Designing an antibody Fv against a Bacteroidales DUF5606 protein

A loop arginine stands out in the binding site of this target, the DUF5606 domain-containing protein from a Bacteroidales bacterium. It pairs with a heavy-chain glutamate of the starting antibody Fv, while the light chain covers the valine next to it. Every structure and outcome here is computed, and none comes from a measurement.

Target: MDLKSILTISGKSGLFQVVSQNKERVIVESLLDKTRLPIYGSHRVSSLADIFIFTETEEKPLKDVLNKIFEIENGNQCIDPKSTDGALREYMGKIVPDYDRSRVYVSDMKKLFSWYNSLLNNDILPIKEEEEGKNNTEDNENTPLE

Starting design: VH: EVQLQESGPSLVKPSQTLSLTCSVTGDSSSVNELSWIRKFPGNKLEYMGYIIYRGGTRYHPSLKSRISITRDTSKNQHYLQLSSVTTEDTATYYCANRPLDYWGEGTLVTVSA VL: DIVLTQSPATLSVTPGDSVSLSCRASQSVFFLLHWYQQKSHESPRLLIKYVFFRESGIPSRFSGSGSGTDFTLSINSVETEDFGMYFCQQSRGGIYTFGGGTKLEIK

Modelled complex:
């Protein structure tokens, strides 16, 4: 299961995966508590692969940031998202030293670290690079972390 | 309820920079992310890129060296700049929100000597 | 890039006919596929999002189906107002892509 099959839904906490699709509906399941819900047209759904972290130069794909945390933590849980703002900022600086301090908020960091721990607990990390057409040299730019 | 309107020159010479403005009126709070799309002669659509509320941008890789999308939140305006244009950049240019359910009227830009 | 291939390029039909428009993706887009209509001198109009869900004001004669890489827009009993271009669009990637379009025209 790759990062492109992991979804976020605006207004809902946690991460989701598609578990079934039929002629009229899509059912997703929370990675957090395994509850299932249908997707409706009113939902705003995004692929986790569309997300990036602002830096001082180029935006860094969420995949790379998650894998960096995994490397630094030796495959263990990362900082508790409920840590103090200062601790979260300091930790973020260890993961992405050049993160854009004016555009990456503590609330974004809490989301990132919560997502890391959720993905870890579901055995999805580390994220492997997906092999598709060999001539796809354009990176799909990701939606910034919100 | 929300309206998007492109404005800018309709004729640009090769090698110049194409500059367009998208003005958002009405319920502008419903437009958090803004996209630029162009339609070439022959009805091919190209998603050029977008800007999010906080200013982050993403661009089509083929345009990344020539494109800039910016915004002025105090004016509810978004801007497209495309440098070093050629006749192949002749197209109708649209702004739209993301996820593309509100579109501007479009503006035809012709690149000709 | 995720390439979307639409077929046929043109459909010539008589009002009252039912038609199906195909969109095929170069890789799975799951359910993150959407359909647009564009009539002459108009901006594109979102018809259906997430494969199945008609936008407000879209007639029930429009419906969508498919998953993964193969998707269909169906128009049951075409009306004269339906003639124009139809595009599919994927939102799995951060940079969206569109299909090449299908022109629906009067026979």
């Amino acid at each position: 299961m790759d990062l492109k099959s992991i979804l976020t839904i605006s207004g809902k906490s946690g991460l989701f995966q598609v578990v079934s699709q039929n002629k009229e509906r899509v059912i997703v399941e929370s990675l957090l508590d395994k509850t299932r819900l249908p997707i409706y047209g009113s939902h705003r759904v995004s692929s986790l692969a569309d997300i990036f972290i602002f830096t001082e130069t180029e935006e860094k794909p969420l995949k790379d940031v998650l894998n960096k945390i995994f490397e630094i933590e030796n495959g263990n849980q990362c900082i508790d998202p409920k840590s103090t703002d200062g601790a979260l900022r300091e930790y973020m600086g260890k993961i992405v030293p050049d993160y854009d301090r004016s555009r990456v908020y503590v609330s974004d960091m809490k989301k990132l670290f919560s997502w890391y721990n959720s993905l870890l607990n579901n055995d999805i990390l580390p994220i492997k690079e997906e092999e598709e057409g060999k001539n796809n040299t354009e990176d799909n730019e990701n939606t910034p972390l919100e | 309820e929300v309206q998007l309107q492109e404005s800018g020159p309709s004729l640009v010479k090769p090698s110049q920079t194409l500059s367009l403005t998208c003005s958002v009126t009405g319920d502008s709070s419903s437009v958090n992310e803004l996209s630029w799309i162009r339609k070439f002669p022959g009805n091919k659509l190209e998603y050029m890129g977008y800007i999010i509320y906080r200013g982050g941008t993403r661009y089509h890789p083929s345009l990344k060296s020539r494109i800039s999308i910016t915004r002025d939140t105090s004016k509810n305006q978004h801007y497209l700049q495309l440098s070093s244009v050629t006749t192949e950049d002749t197209a109708t240019y649209y702004c739209a929100n993301r996820p593309l359910d509100y579109w501007g009227e479009g503006t035809l830009v012709t690149v000709s000597a | 890039d995720i390439v979307l291939t639409q077929s046929p390029a043109t459909l010539s039909v008589t009002p009252g006919d039912s038609v199906s428009l195909s969109c095929r993706a170069s890789q799975s887009v799951f359910f993150l596929l959407h359909w647009y209509q564009q009539k002459s001198h108009e901006s594109p109009r979102l018809l259906i999002k997430y494969v199945f869900f008609r936008e407000s004001g879209i007639p029930s004669r429009f419906s969508g189906s498919g998953s993964g890489t193969d998707f269909t827009l169906s128009i049951n009993s075409v009306e004269t107002e339906d003639f124009g271009m139809y595009f599919c669009q994927q939102s799995r990637g951060g940079i969206y892509t569109f299909g090449g379009g299908t022109k629906l025209e009067i026979k």

Residues are numbered sequentially along each chain, without an antibody numbering scheme. Each mutant is made from, and compared with, the best design so far, called the parent sequence.

1. What do heavy-chain Ile52Phe and light-chain Gly94Phe do together? The modelled interface deteriorates. In CDR-H2, the new ring keeps isoleucine's contact with target Phe54 and adds target Phe52 and Pro144. In CDR-L3, glycine's backbone hydrogen bond to target Asp50 gives way to glancing contacts. That loss may outweigh the added packing, but neither mutation is tested alone.

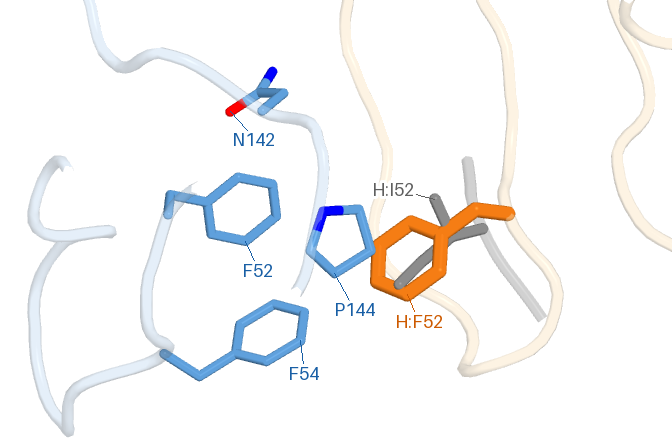
Heavy-chain Ile52Phe near target Phe52, Phe54 and Pro144, with the old side chain gray, the new one orange and target residues blue. Here and below, any dashes link polar atoms that lie close in one sampled model; the text follows the consensus of the predictions, so the two can differ.

2. How does light-chain Leu32Phe fare? It is a far poorer predicted binder. This CDR-L1 leucine only grazes target Val45, whereas phenylalanine presses against target Leu7, Val45 and Ser47. However, light-chain Phe31, Tyr50 and Phe52 lose their packing on target Val18, Val45 and Gln21 respectively, suggesting that in this parent the ring displaces its neighbours.

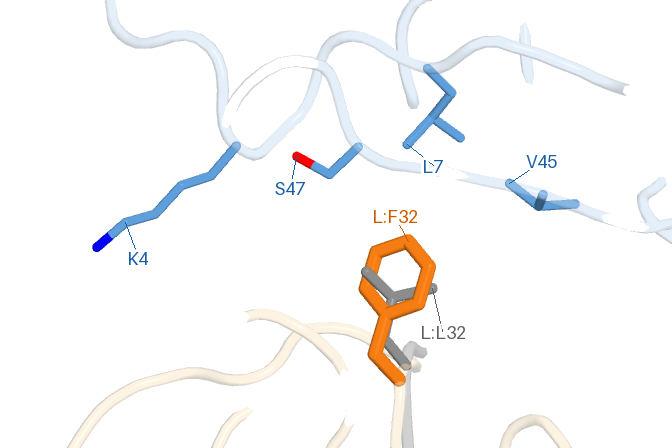
Light-chain Leu32Phe with target Leu7, Val45 and Ser47.

3. What follows from light-chain Phe31Glu and Phe53Lys? The mutant is far inferior by the score. In the parent sequence, light-chain Phe31 of CDR-L1 rests on target Leu7, Val18, Val26, Ile39 and Val45, and light-chain Phe53 of CDR-L2 lies along target Ile39, Tyr40 and Gly41. The mutant cannot be placed reliably, so its contacts are unknown. Charges probably suit this greasy surface poorly, since burying them strips away their water.

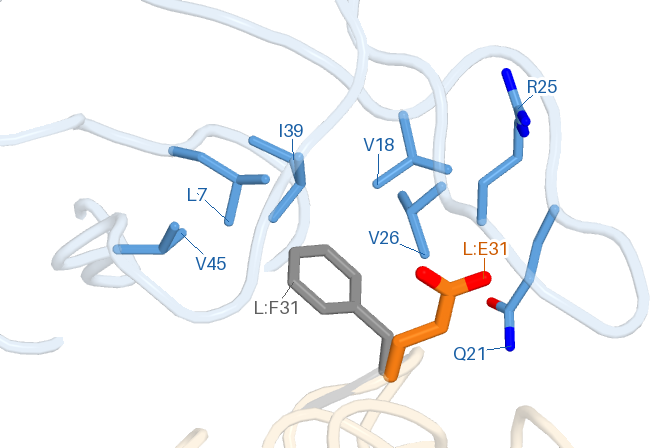
Light-chain Phe31Glu overlaid on the parent's pose, among target Leu7, Val18, Val26, Ile39 and Val45.

4. What about light-chain Phe30Leu with Gly93Ile? The modelled interface improves, and both mutations enter the parent sequence. In CDR-L1, a ring lying against target Lys4 and Ser5 becomes a leucine that merely brushes them and target Leu7. In CDR-L3, isoleucine skims target Asp50 as glycine did. Light-chain Leu32 now settles onto target Val45, which may help, but the gain cannot be assigned to either mutation.

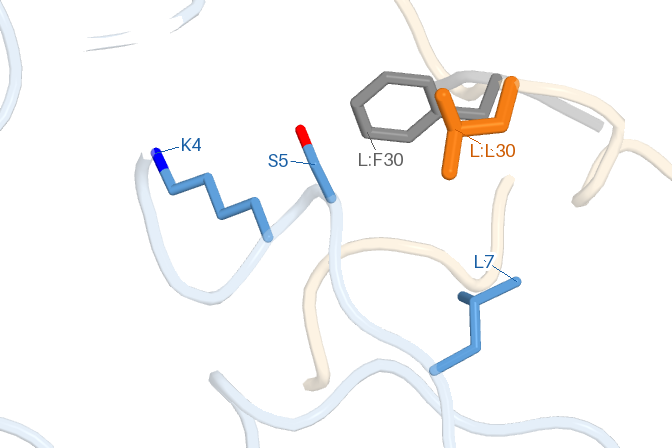
Light-chain Phe30Leu beside target Lys4, Ser5 and Leu7.

5. What does light-chain Leu32Phe do in this parent sequence? The modelled interaction gets weaker. Leucine already meets target Val45; the ring adds target Leu7, Ser46 and Ser47, and light-chain Lys49 gains packing against target Gly41. These added contacts do not explain the decline.

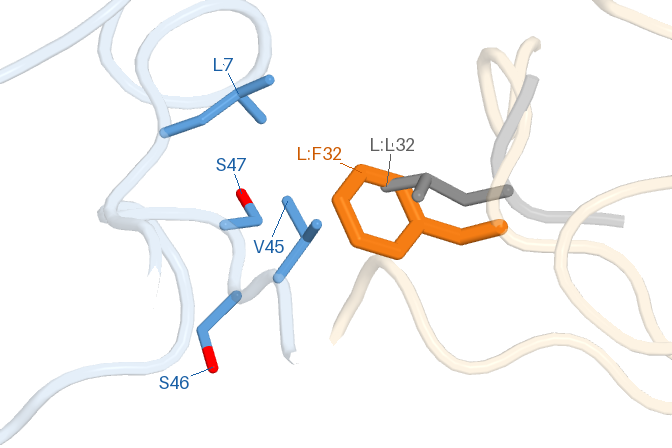
Light-chain Leu32Phe with target Leu7, Val45, Ser46 and Ser47.

6. What is the effect of heavy-chain Arg54Tyr? It yields a poorer predicted binder. Either side chain at this CDR-H2 position lies against target Tyr105, but neutral tyrosine cannot keep arginine's salt bridge to target Asp108. The missing charge pair is the likely cost.

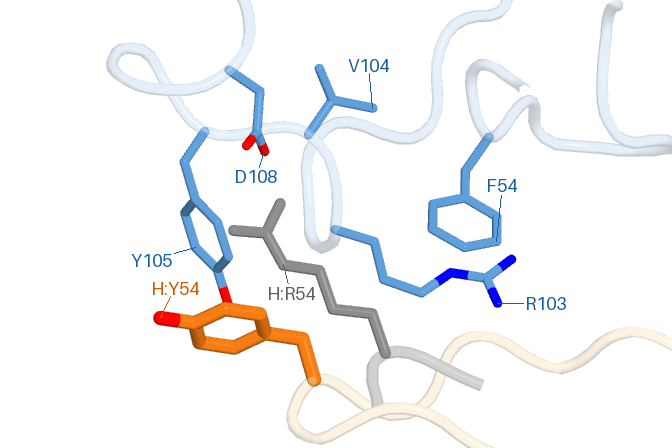
Heavy-chain Arg54Tyr near target Arg103, Tyr105 and Asp108.

7. How does heavy-chain Gly56Phe compare? By the score, it is about level. The CDR-H2 glycine hardly reaches target Phe54 and Arg103, while the ring contacts target Phe52, Phe54, Glu59 and Pro144. Light-chain Gln27 also gains a hydrogen bond to target Lys4. None of this brings a clear benefit, so glycine stays.

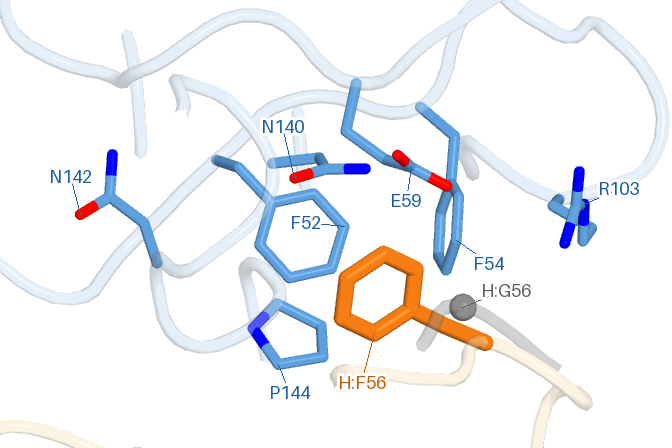
Heavy-chain Gly56Phe among target Phe52, Phe54, Glu59 and Pro144.

8. What happens with light-chain Arg92Leu? The modelled interaction gets stronger, and the mutation is carried forward. Leucine keeps this CDR-L3 position's packing against target Lys4 and extends it to target Ser47. In the starting design, the arginine paired with target Asp2 but also sat near the positive Lys4, so relief of repulsion is a plausible reason. The hydrogen bond from light-chain Gln27 to target Lys4 appears too, though it came without a gain in the previous mutant.

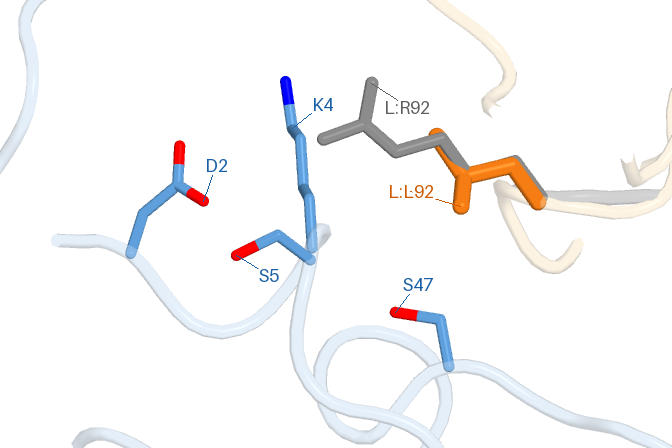
Light-chain Arg92Leu with target Asp2, Lys4 and Ser47.

9. What comes of pairing heavy-chain Gly56Phe with light-chain Leu32Phe? Predicted binding is about the same, and neither is kept. The heavy-chain ring firms up faint contacts with target Phe54 and Arg103, and the light-chain ring again spreads around target Val45. The pose shifts, adding contacts with target Lys4, while heavy-chain Ile52 leaves target Phe54 and light-chain Leu30 and Phe31 leave target Leu7 and Val18 respectively. Gains and losses may cancel.

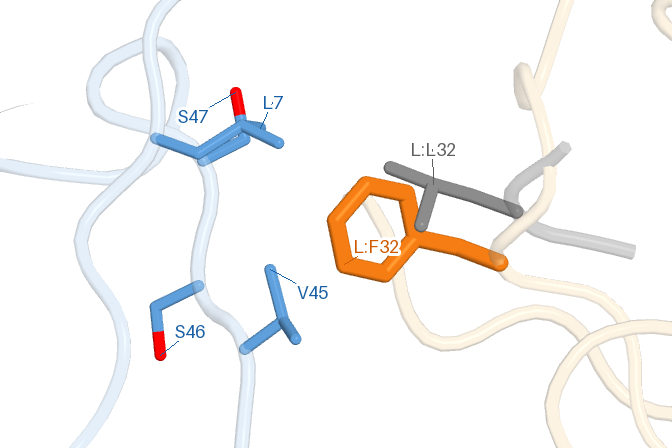
Light-chain Leu32Phe beside target Leu7, Val45, Ser46 and Ser47.

10. How does heavy-chain Asp101Glu turn out? The modelled interface is essentially unchanged, and aspartate remains. The mutation lengthens a CDR-H3 side chain while preserving its charge, and neither version makes lasting contact with the target.

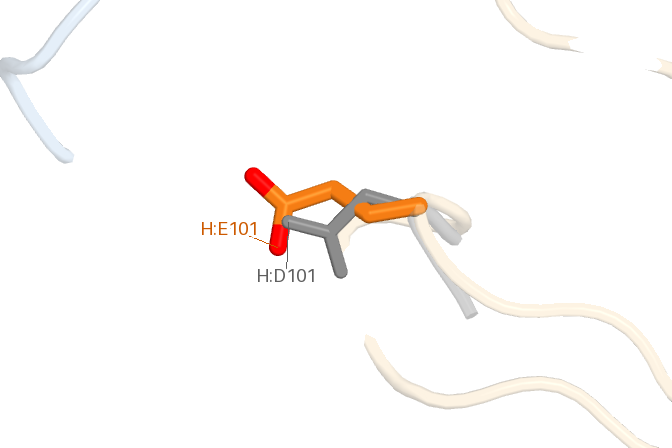
Heavy-chain Asp101Glu, with no target residue close enough to draw.

11. And heavy-chain Thr57Ala? It roughly ties with the parent sequence, which stands. Threonine and alanine both just graze target Glu59 from CDR-H2, so the hydroxyl seems to contribute little.

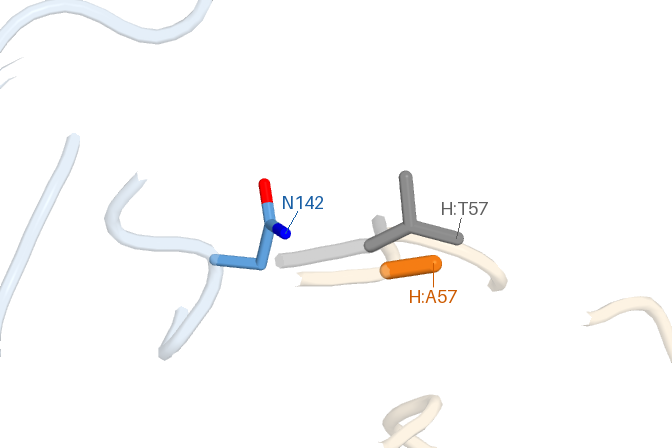
Heavy-chain Thr57Ala near target Asn142.

12. What does heavy-chain Asn32Asp bring? The modelled interaction holds steady, and the mutation is left behind. The CDR-H1 asparagine has no consistent target contact. Aspartate comes just within reach of target Arg44, but the opposite charges form no salt bridge.

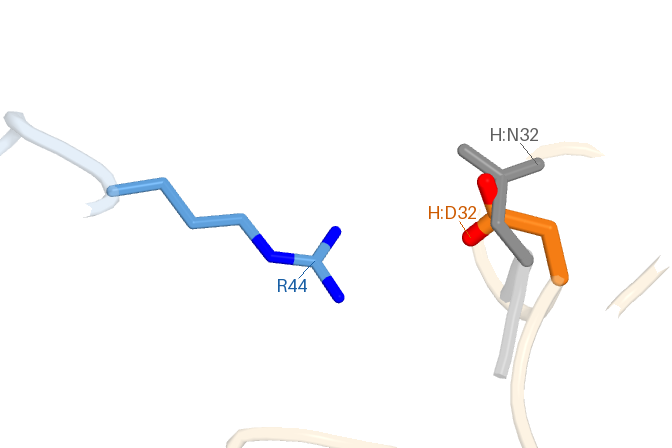
Heavy-chain Asn32Asp with target Arg44.

13. Where does light-chain Phe53Asn lead? It gives a comparable predicted binder, so phenylalanine stays. Asparagine gives up target Ile39, keeps target Tyr40 and Gly41, and hydrogen bonds to that glycine's backbone. Light-chain Tyr50 picks up target Ile39 and light-chain Phe52 reaches target Arg25, so the new contacts may make up for the missing ring.

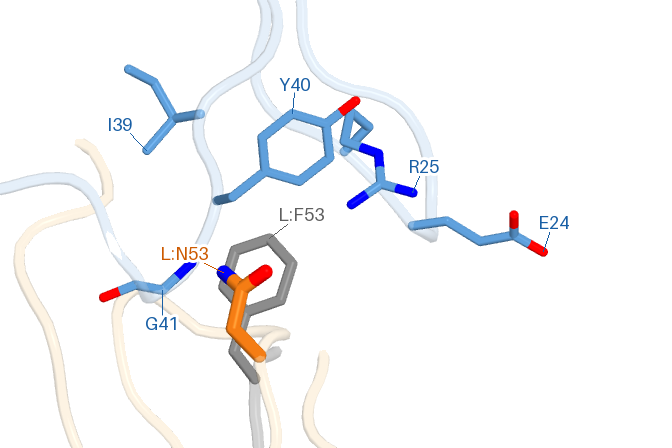
Light-chain Phe53Asn alongside target Ile39, Tyr40 and Gly41.

14. How do heavy-chain Gly56Phe and light-chain Gly94Arg fare together? The score hardly moves, and neither is adopted. The ring again meets target Phe54 and Arg103. Arginine preserves glycine's backbone hydrogen bond to target Asp50 and, along with light-chain Ile93, packs against that residue. Perhaps offsetting this, heavy-chain Arg98 loses its salt bridge to target Asp50, and heavy-chain Ile52 comes off target Phe54.

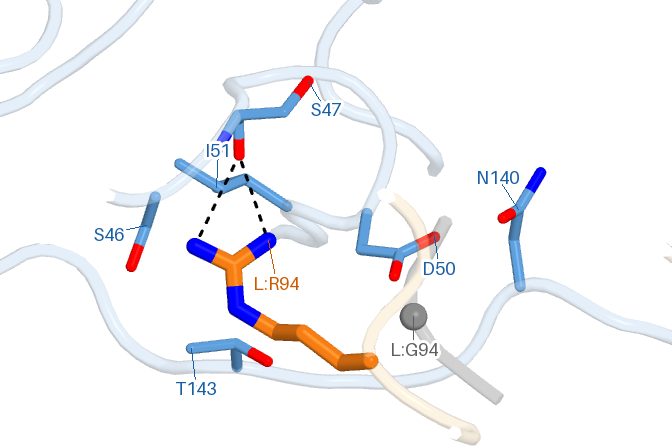
Light-chain Gly94Arg near target Ser47, Asp50 and Asn140.

15. What results from light-chain Leu32Gln with Tyr50Val? This mutant is inferior by the score. Glutamine keeps leucine's contact with target Val45 and hydrogen bonds to its backbone. In CDR-L2, tyrosine covered target Gly41, His43 and Val45 and hydrogen bonded to the His43 and Val45 backbone, whereas valine only brushes target Ile39 and Gly41. Heavy-chain Pro61 gains target Asp139 as heavy-chain Ile52 loses target Phe54. Removing the tyrosine may be costly, but its effect is not isolated.

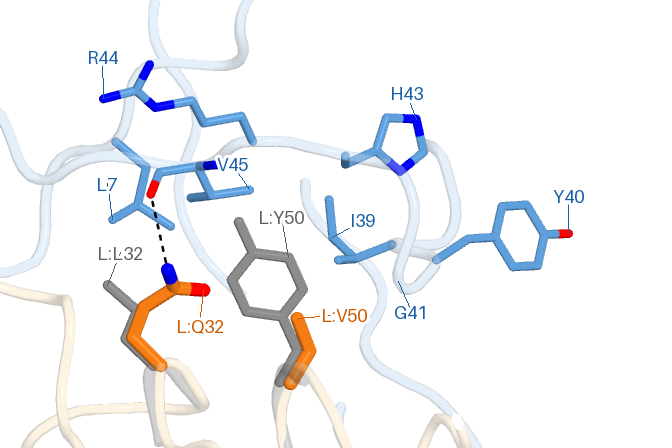
Light-chain Tyr50Val and Leu32Gln with target Ile39, Gly41, His43 and Val45.

16. What if heavy-chain Asp101Glu accompanies light-chain Leu32Phe? Predicted binding stays much as it was, and the parent sequence is retained. Unlike the aspartate, glutamate here forms a salt bridge with target Arg44, and the ring reaches past target Val45 to Leu7, Ser46 and Ser47. Light-chain Leu30 trades target Leu7 for Lys4. Possibly balancing the gains, light-chain Leu92 loses target Ser47 and heavy-chain Arg54 loses its hydrogen bond to the backbone of target Arg103.

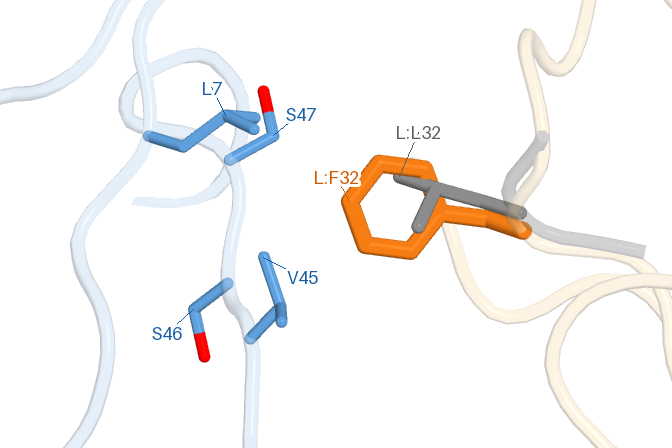
Light-chain Leu32Phe among target Leu7, Val45, Ser46 and Ser47.

The best design overall is mutant 8, carrying light-chain Phe30Leu, Arg92Leu and Gly93Ile. It is a far better predicted binder than the starting design, and its interface is modelled with confidence.

Final design: VH: EVQLQESGPSLVKPSQTLSLTCSVTGDSSSVNELSWIRKFPGNKLEYMGYIIYRGGTRYHPSLKSRISITRDTSKNQHYLQLSSVTTEDTATYYCANRPLDYWGEGTLVTVSA VL: DIVLTQSPATLSVTPGDSVSLSCRASQSVLFLLHWYQQKSHESPRLLIKYVFFRESGIPSRFSGSGSGTDFTLSINSVETEDFGMYFCQQSLIGIYTFGGGTKLEIK

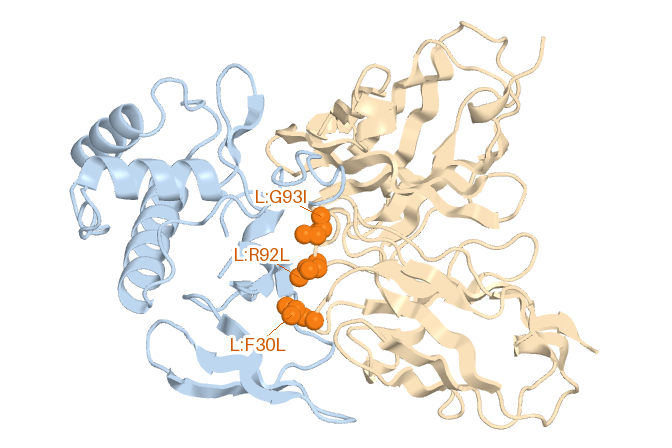
The final complex, with the target pale blue, the binder pale orange and the side chains from light-chain Phe30Leu, Arg92Leu and Gly93Ile as orange spheres.

What does this target want from a binder? On the light chain, the predictions favor keeping aromatic Phe31 on the hydrophobic patch of target Leu7, Val18, Val26, Ile39 and Val45. They also favor light-chain Tyr50 bonded to the target backbone at His43 and Val45, although both residues are changed only in paired mutants. Near target Lys4 and Leu7, aliphatic side chains do best: light-chain Leu92, and light-chain Leu30 together with Ile93. Light-chain position 53 accepts either phenylalanine or asparagine.

The heavy chain supplies charge pairs. The predictions favor heavy-chain Arg54 opposite target Asp108, and the final model also pairs heavy-chain Glu33 with target Arg44 and heavy-chain Arg98 with target Asp50. The backbone hydrogen bond from light-chain position 94 to that aspartate appears worth preserving.

The predictions argue against charging light-chain positions 31 and 53 together, and against adding rings merely to gain contact. Phenylalanine brings no clear benefit at heavy-chain position 56, and at light-chain position 32 it is harmful alone and only breaks even in pairs made from a later parent.